Client: How does an antibody grip a site rich in lysine and arginine, where a loop of mostly small residues offers little but backbone beside a helical surface? The target is a 4Fe-4S ferredoxin-type domain-containing protein from Thermococci, possibly just one domain of it.

Target: MLKESLCIGCGICAKACPFNAISIFEEEVRKIVFEPAKCGECEYECNDACPTHAIDGKPDDATLLFEYAHCARCGKKLKHVLKEAEYLSKKLESMGEDSQIAYLCDECKRKKIFDVATKYEGYLG

Starting antibody Fv: VH: QVQLVQSGAEVKKPGASVKVSCKAFGYTFTDYSMHWVRQAPGQGLEWVGWISLDNGEARYAQKFQGRVTMTRDTSISTAYMELSRLRSDDTAVYYCARLYDSDYFYFDSWGQGTMVTVSS VL: DIQMTQSPSSVSASVGDRVTIACQASQYIRKELNWYQQRPGKAPQLLIYAADTLQSGVPSRFSGSGSGTDFTLTINSLQPEDFATYYCQQTVKFGYTFGGGTKLEIK

Predicted starting complex, target first:
Amino acid sequence: MLKESLCIGCGICAKACPFNAISIFEEEVRKIVFEPAKCGECEYECNDACPTHAIDGKPDDATLLFEYAHCARCGKKLKHVLKEAEYLSKKLESMGEDSQIAYLCDECKRKKIFDVATKYEGYLG
Amino acid sequence: QVQLVQSGAEVKKPGASVKVSCKAFGYTFTDYSMHWVRQAPGQGLEWVGWISLDNGEARYAQKFQGRVTMTRDTSISTAYMELSRLRSDDTAVYYCARLYDSDYFYFDSWGQGTMVTVSS
Amino acid sequence: DIQMTQSPSSVSASVGDRVTIACQASQYIRKELNWYQQRPGKAPQLLIYAADTLQSGVPSRFSGSGSGTDFTLTINSLQPEDFATYYCQQTVKFGYTFGGGTKLEIK
């Protein structure tokens, strides 16, 4: 079974599958294709790999589409999809960490870290 | 003090173009990006686009893609927005706004607005 | 892409009243929400950033709260200068969409 509402589009399940029953295509959107007909005898590696437990046993035959995230500061298209950014943001928030970085490109993450350090250096200085 | 001063009101006919300027005072112009926001009479605020003032890269809202161009002249601390193929529904006040982008993102300074009227 | 829904679209109130304005995002935006005040004929001005942080110089009768998708602006003890239109804005997704506005009118 595939609980589509829990899937964040990360694709870790595809890397875990020993039979390549799950495929990822990076197009205008990320497409994840579940082909249970390709399943064999396995240890349900896709179930264990899923961070949101969206897969219970053998997944349903499905094709899921996910929009890419874009940097909140400069608009640059990110490698991860928007649902991944949302998931990471909530995890970071629950840990008391800076959750904004989940929505930034690498360049803007570095600029944010530098700006914070410079602010505290000026205080100490 | 940070201040953004925009060019004066414009009256245009459909099909024409308009270029609005926004001159910055009181800060290092290239340290911040500039956003443009419009407001039709009696309506809300609508984001038009963004320009990086250090390298000139710009991105636009989808509805303006192909009709808007944002530029800047760093020697005179001035940003520009040009909108082409004007229609009557482009009648609005156009604002420039400076993005504060350190710990949180917000528009901390706005120009006074430029009224653009498109009428036949 | 992220829709911002404000309610009510207008409200009538008297000087001294307490007013609450709601803003709802169509997606999770953490605390990346700003409130702007626009007086008639003027440019918008920042009141609150990060959902609950007052901009320098903003009177303490203004307060913001919320995170995730549901946010509130509260004005305690309205003053004559508070009669304006209020806009929320998200800054999680580039494009920084605004709410439709809430017009606060004198009763």

Consultant: Charge pairing, backbone hydrogen bonds and close packing are all options. The structures and binding effects here are computed predictions, and none is an experimental result. H: and L: mark the antibody's heavy and light chains, each numbered sequentially, and target residues have no prefix. Each variant is compared with the reference, the best design up to that point.

Client: What does H:R59→Y do in CDR-H2?

Consultant: It is predicted to be harmful. The arginine hydrogen-bonds to the backbone of C74 and rests against G75 in the target loop. Tyrosine may be unable to reproduce that bond, but the variant has no reliable modelled position in which to check.

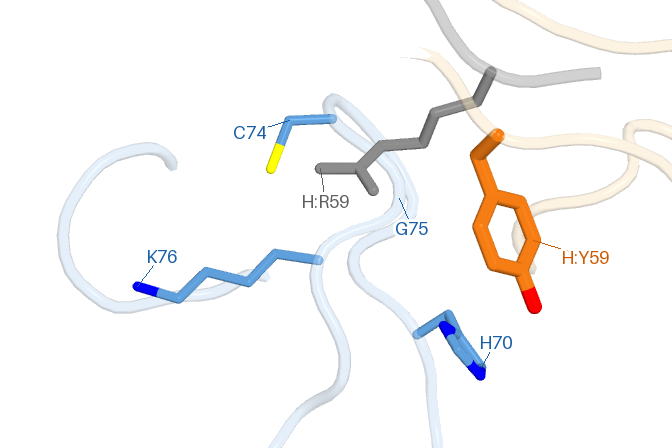
H:R59→Y near H70, C74, G75 and K76, with the old side chain gray, the new one orange and target residues blue. Each close-up shows one of several predicted models, with close polar atoms joined by dashes; the description keeps to bonds found in a majority of the models.

Client: And H:D101→I in CDR-H3?

Consultant: This mutation is also predicted to be harmful. The aspartate lies against R73 and forms a salt bridge with it. Where isoleucine would sit is uncertain, but a hydrocarbon side chain cannot supply that opposing charge.

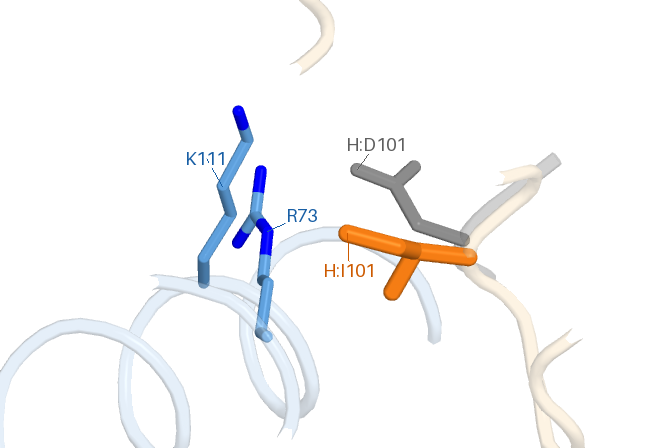
H:D101→I with target residues R73 and K111.

Client: How does L:R30→N fare in CDR-L1?

Consultant: It is predicted to be harmless, with no real gain, so the reference stays. Asparagine keeps the hydrogen bond to S99 but gives up arginine's packing against S99 and Y103. Elsewhere, L:K93 gains a salt bridge with E67. Either the lost packing matters little or the new bridge offsets it.

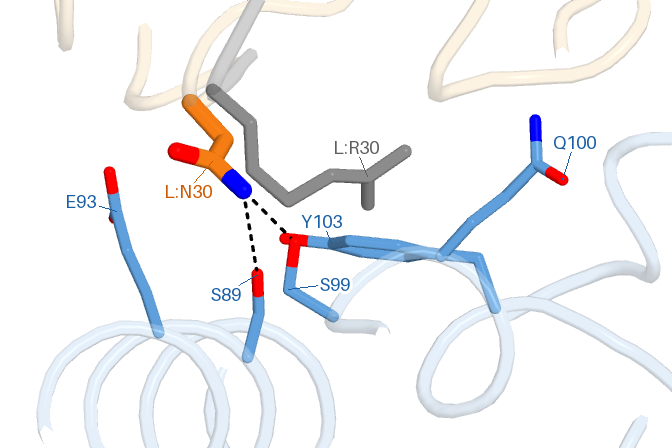
L:R30→N among S89, E93, S99, Q100 and Y103.

Client: What about L:T91→K in CDR-L3?

Consultant: The predicted effect is harmful. Threonine only grazes A72, and the lysine variant cannot be placed with confidence, so contacts do not explain the result. A long, positive side chain may be hard to accommodate so near a basic loop.

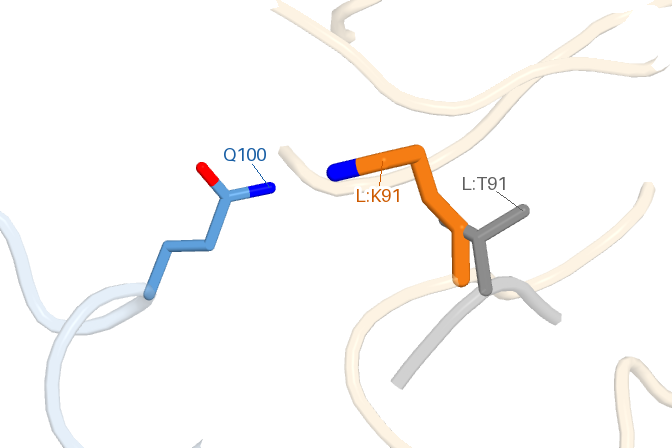
L:T91→K with target residue Q100.

Client: In the same CDR, what follows from L:F94→L?

Consultant: Leucine is predicted to be harmful. Phenylalanine lies along R73, C74 and G75, while the variant's contacts are unresolved. Since both side chains are hydrophobic, I infer that the ring's breadth and flatness matter.

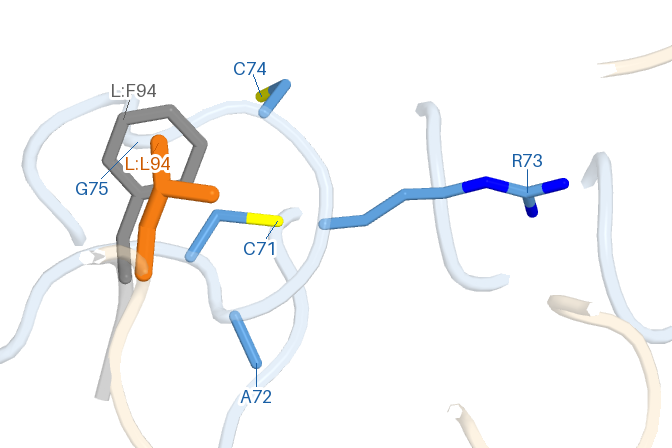
L:F94→L beside the target loop from C71 to G75.

Client: Suppose the mutation is H:D101→G?

Consultant: That is predicted to be harmful. Glycine removes the side chain that pairs with R73, and no dependable arrangement emerges. With both a bulky and a minimal replacement faring worse, the missing charge is the likely common cause.

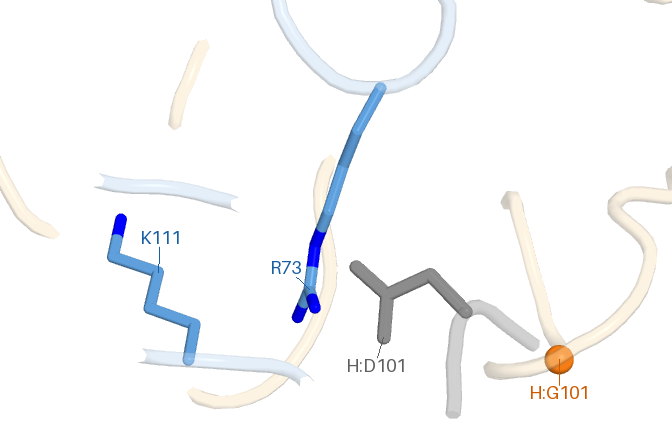
H:D101→G with target residues R73 and K111.

Client: And next door, H:S102→G?

Consultant: This one is predicted to be helpful, and it enters the reference. Serine brushes Q100, K112 and D115, and glycine is just as loosely near Q100, K112 and Y120. The gains appear elsewhere: H:D31 makes a backbone hydrogen bond to K119, and both it and H:Y32 pack against that lysine. Glycine's flexibility may let the heavy chain settle more favorably.

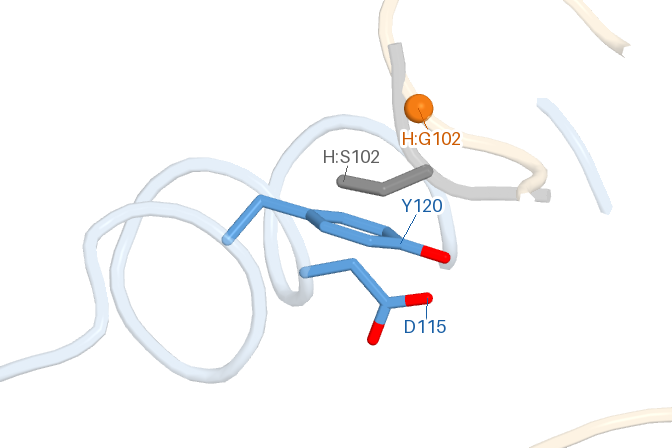
H:S102→G near D115 and Y120.

Client: What happens with L:Y96→D in CDR-L3?

Consultant: It is predicted to be very harmful. Tyrosine touches A72 and hydrogen-bonds to its backbone. The variant's placement is unreliable, but aspartate is much shorter and lacks the donating hydroxyl, so it probably supplies neither contact.

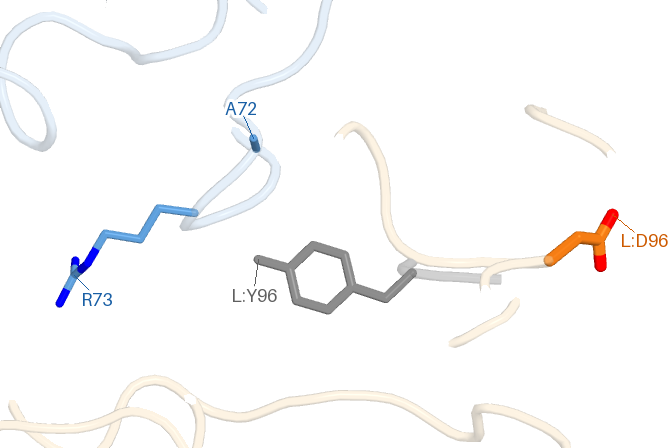
L:Y96→D near A72 and R73, with the variant overlaid on the reference pose.

Client: How about H:F105→D in CDR-H3?

Consultant: Here too the prediction is strongly harmful. The ring spans A72, R73, Q100 and L104, joining the loop to the neighboring surface. No trustworthy pose shows what aspartate does. It likely sacrifices that packing and puts a charge where shedding water is costly, even with R73 nearby.

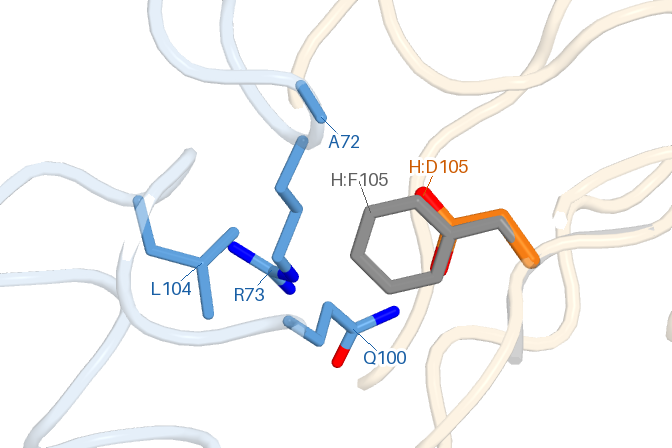
H:F105→D among A72, R73, Q100 and L104, with the variant overlaid on the reference pose.

Client: What does L:K93→H do in CDR-L3?

Consultant: It is predicted to be helpful and is carried forward alongside H:G102. Lysine scarcely reaches E67, whereas histidine nestles against A69, H70 and L82 and hydrogen-bonds to the H70 backbone. A compact polar ring seems to suit this edge of the loop.

Backbone hydrogen bonds also appear from H:D101 to R73 and from L:D1 to E67. Against that, L:D1 comes close to the like charge of E67, and H:Y32 loses its packing with K119.

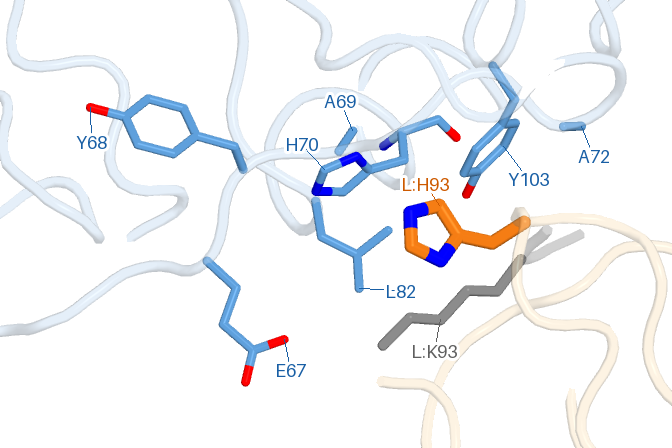
L:K93→H with nearby target residues including E67, A69, H70 and L82.

Client: On this reference, how does H:R59→Y fare?

Consultant: Again it is predicted to be harmful. This time tyrosine can be placed, resting on C74 and G75 without arginine's hydrogen bond to the C74 backbone. L:R30 also trades packing against S99 for E93. Both tyrosine variants fit the idea that the backbone bond is worth more than a ring's surface here.

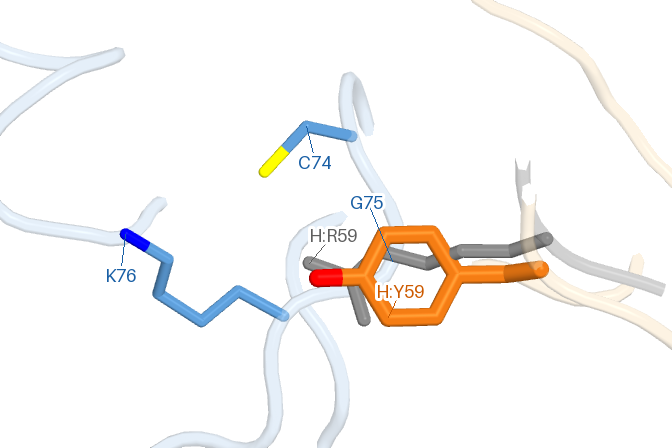
H:R59→Y beside C74, G75 and K76.

Client: And L:V92→Y in CDR-L3?

Consultant: That variant is predicted to be very harmful. Valine sits against Y103, whereas with tyrosine the antibody adopts a different pose, and the ring only skims R73 and Q100. The larger side chain probably does not fit the original arrangement.

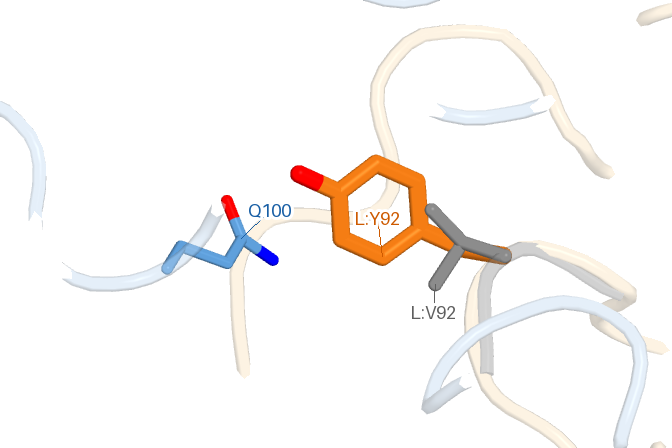
L:V92→Y near Q100, with the reference binder overlaid on the variant's pose.

Client: What comes of L:F94→Q?

Consultant: A large harmful effect is predicted. In this reference, phenylalanine covers H70 and the stretch from A72 to G75. Glutamine gains a hydrogen bond to the R73 backbone but packs only against G75, and the backbone bond from H:D101 to R73 disappears. As with leucine, the likely deficit is broad aromatic coverage.

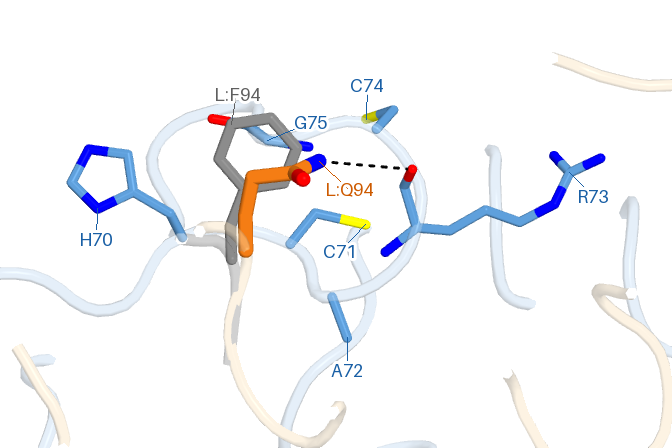
L:F94→Q along the target loop from H70 to G75.

Client: What about H:S33→D in CDR-H1?

Consultant: Aspartate is predicted to be helpful, and it joins the reference. Serine has no lasting contact with the target, while the new carboxylate forms a salt bridge with R73. H:D101 also gains a bridge to K111, and L:R30 gains packing against Y103.

The backbone bonds from H:D101 to R73 and from L:D1 to E67 are lost, as is the close approach of like charges between L:D1 and E67. Better charge matching plausibly accounts for the benefit.

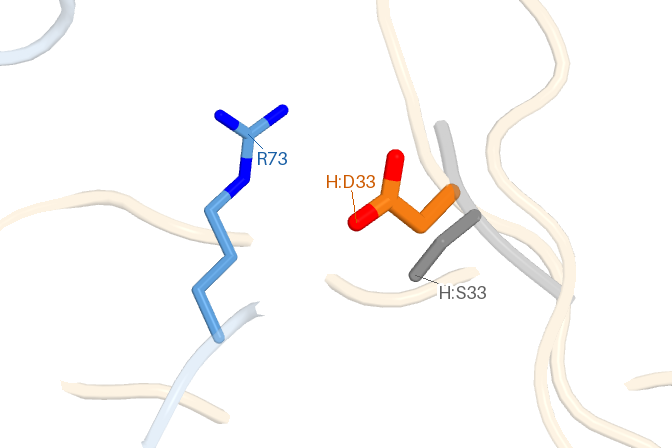
H:S33→D with target residue R73.

Client: And L:Y28→K in CDR-L1?

Consultant: It is predicted to be severely harmful. Tyrosine lies against E86 and K90 on a target helix and hydrogen-bonds to E93. Lysine loses those contacts and puts its positive charge near K90. Lost packing and repulsion probably both contribute, despite the glutamates nearby.

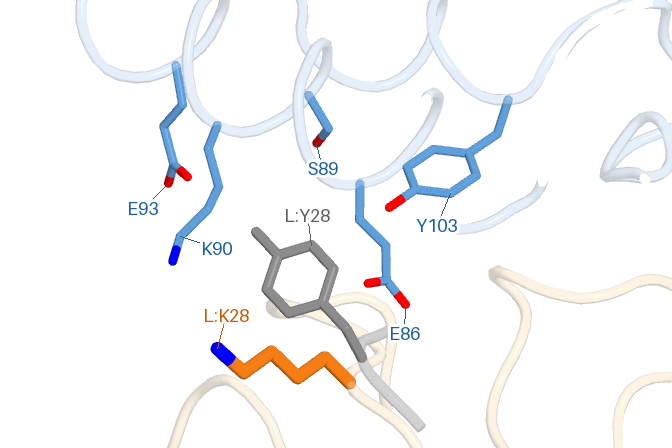
L:Y28→K among E86, S89, K90, E93 and Y103.

Client: Which design comes out best overall?

Consultant: The one carrying H:S33→D/H:S102→G/L:K93→H. Its predicted binding is far better than that of the start, and confidence in the modelled interface is moderate.

Its sequence: VH: QVQLVQSGAEVKKPGASVKVSCKAFGYTFTDYDMHWVRQAPGQGLEWVGWISLDNGEARYAQKFQGRVTMTRDTSISTAYMELSRLRSDDTAVYYCARLYDGDYFYFDSWGQGTMVTVSS VL: DIQMTQSPSSVSASVGDRVTIACQASQYIRKELNWYQQRPGKAPQLLIYAADTLQSGVPSRFSGSGSGTDFTLTINSLQPEDFATYYCQQTVHFGYTFGGGTKLEIK

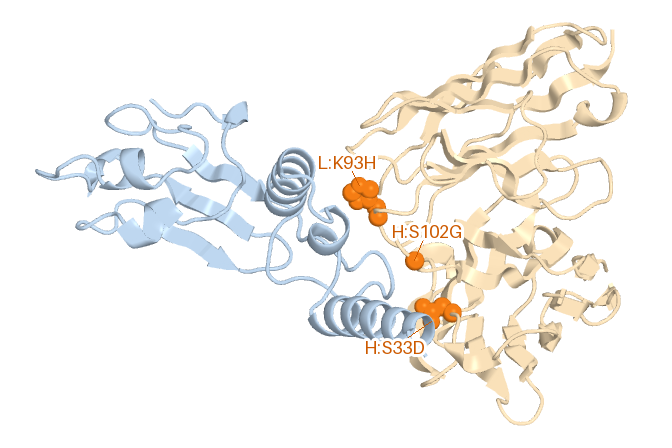
The whole final complex, with the target pale blue, the binder pale orange and the side chains that differ from the start as orange spheres.

Client: So what does this target want from a binder?

Consultant: The predictions favor well-placed acids facing its basic residues: H:D33 and H:D101 at R73, with H:D101 also reaching K111. H:D103 pairs with K112 in the final model, though no variant tests it.

They favor aromatic packing from H:F105 and L:F94 over the loop, where the untested H:W50 also sits, and from L:Y28 on the helix. The loop's backbone is best served by the hydrogen-bonding side chains of H:R59, L:H93 and L:Y96. Small residues appear to suit H:102, L:91 and L:92, while L:30 tolerates asparagine.

The predictions argue against removing the charge at H:101, exchanging the packing rings for aliphatic or polar side chains, or adding bulk at L:92. They also disfavor lysine at L:28 or L:91, and aspartate at H:105 or L:96. Even on this basic site, an acid is expected to help where it reaches a partner without displacing a useful ring.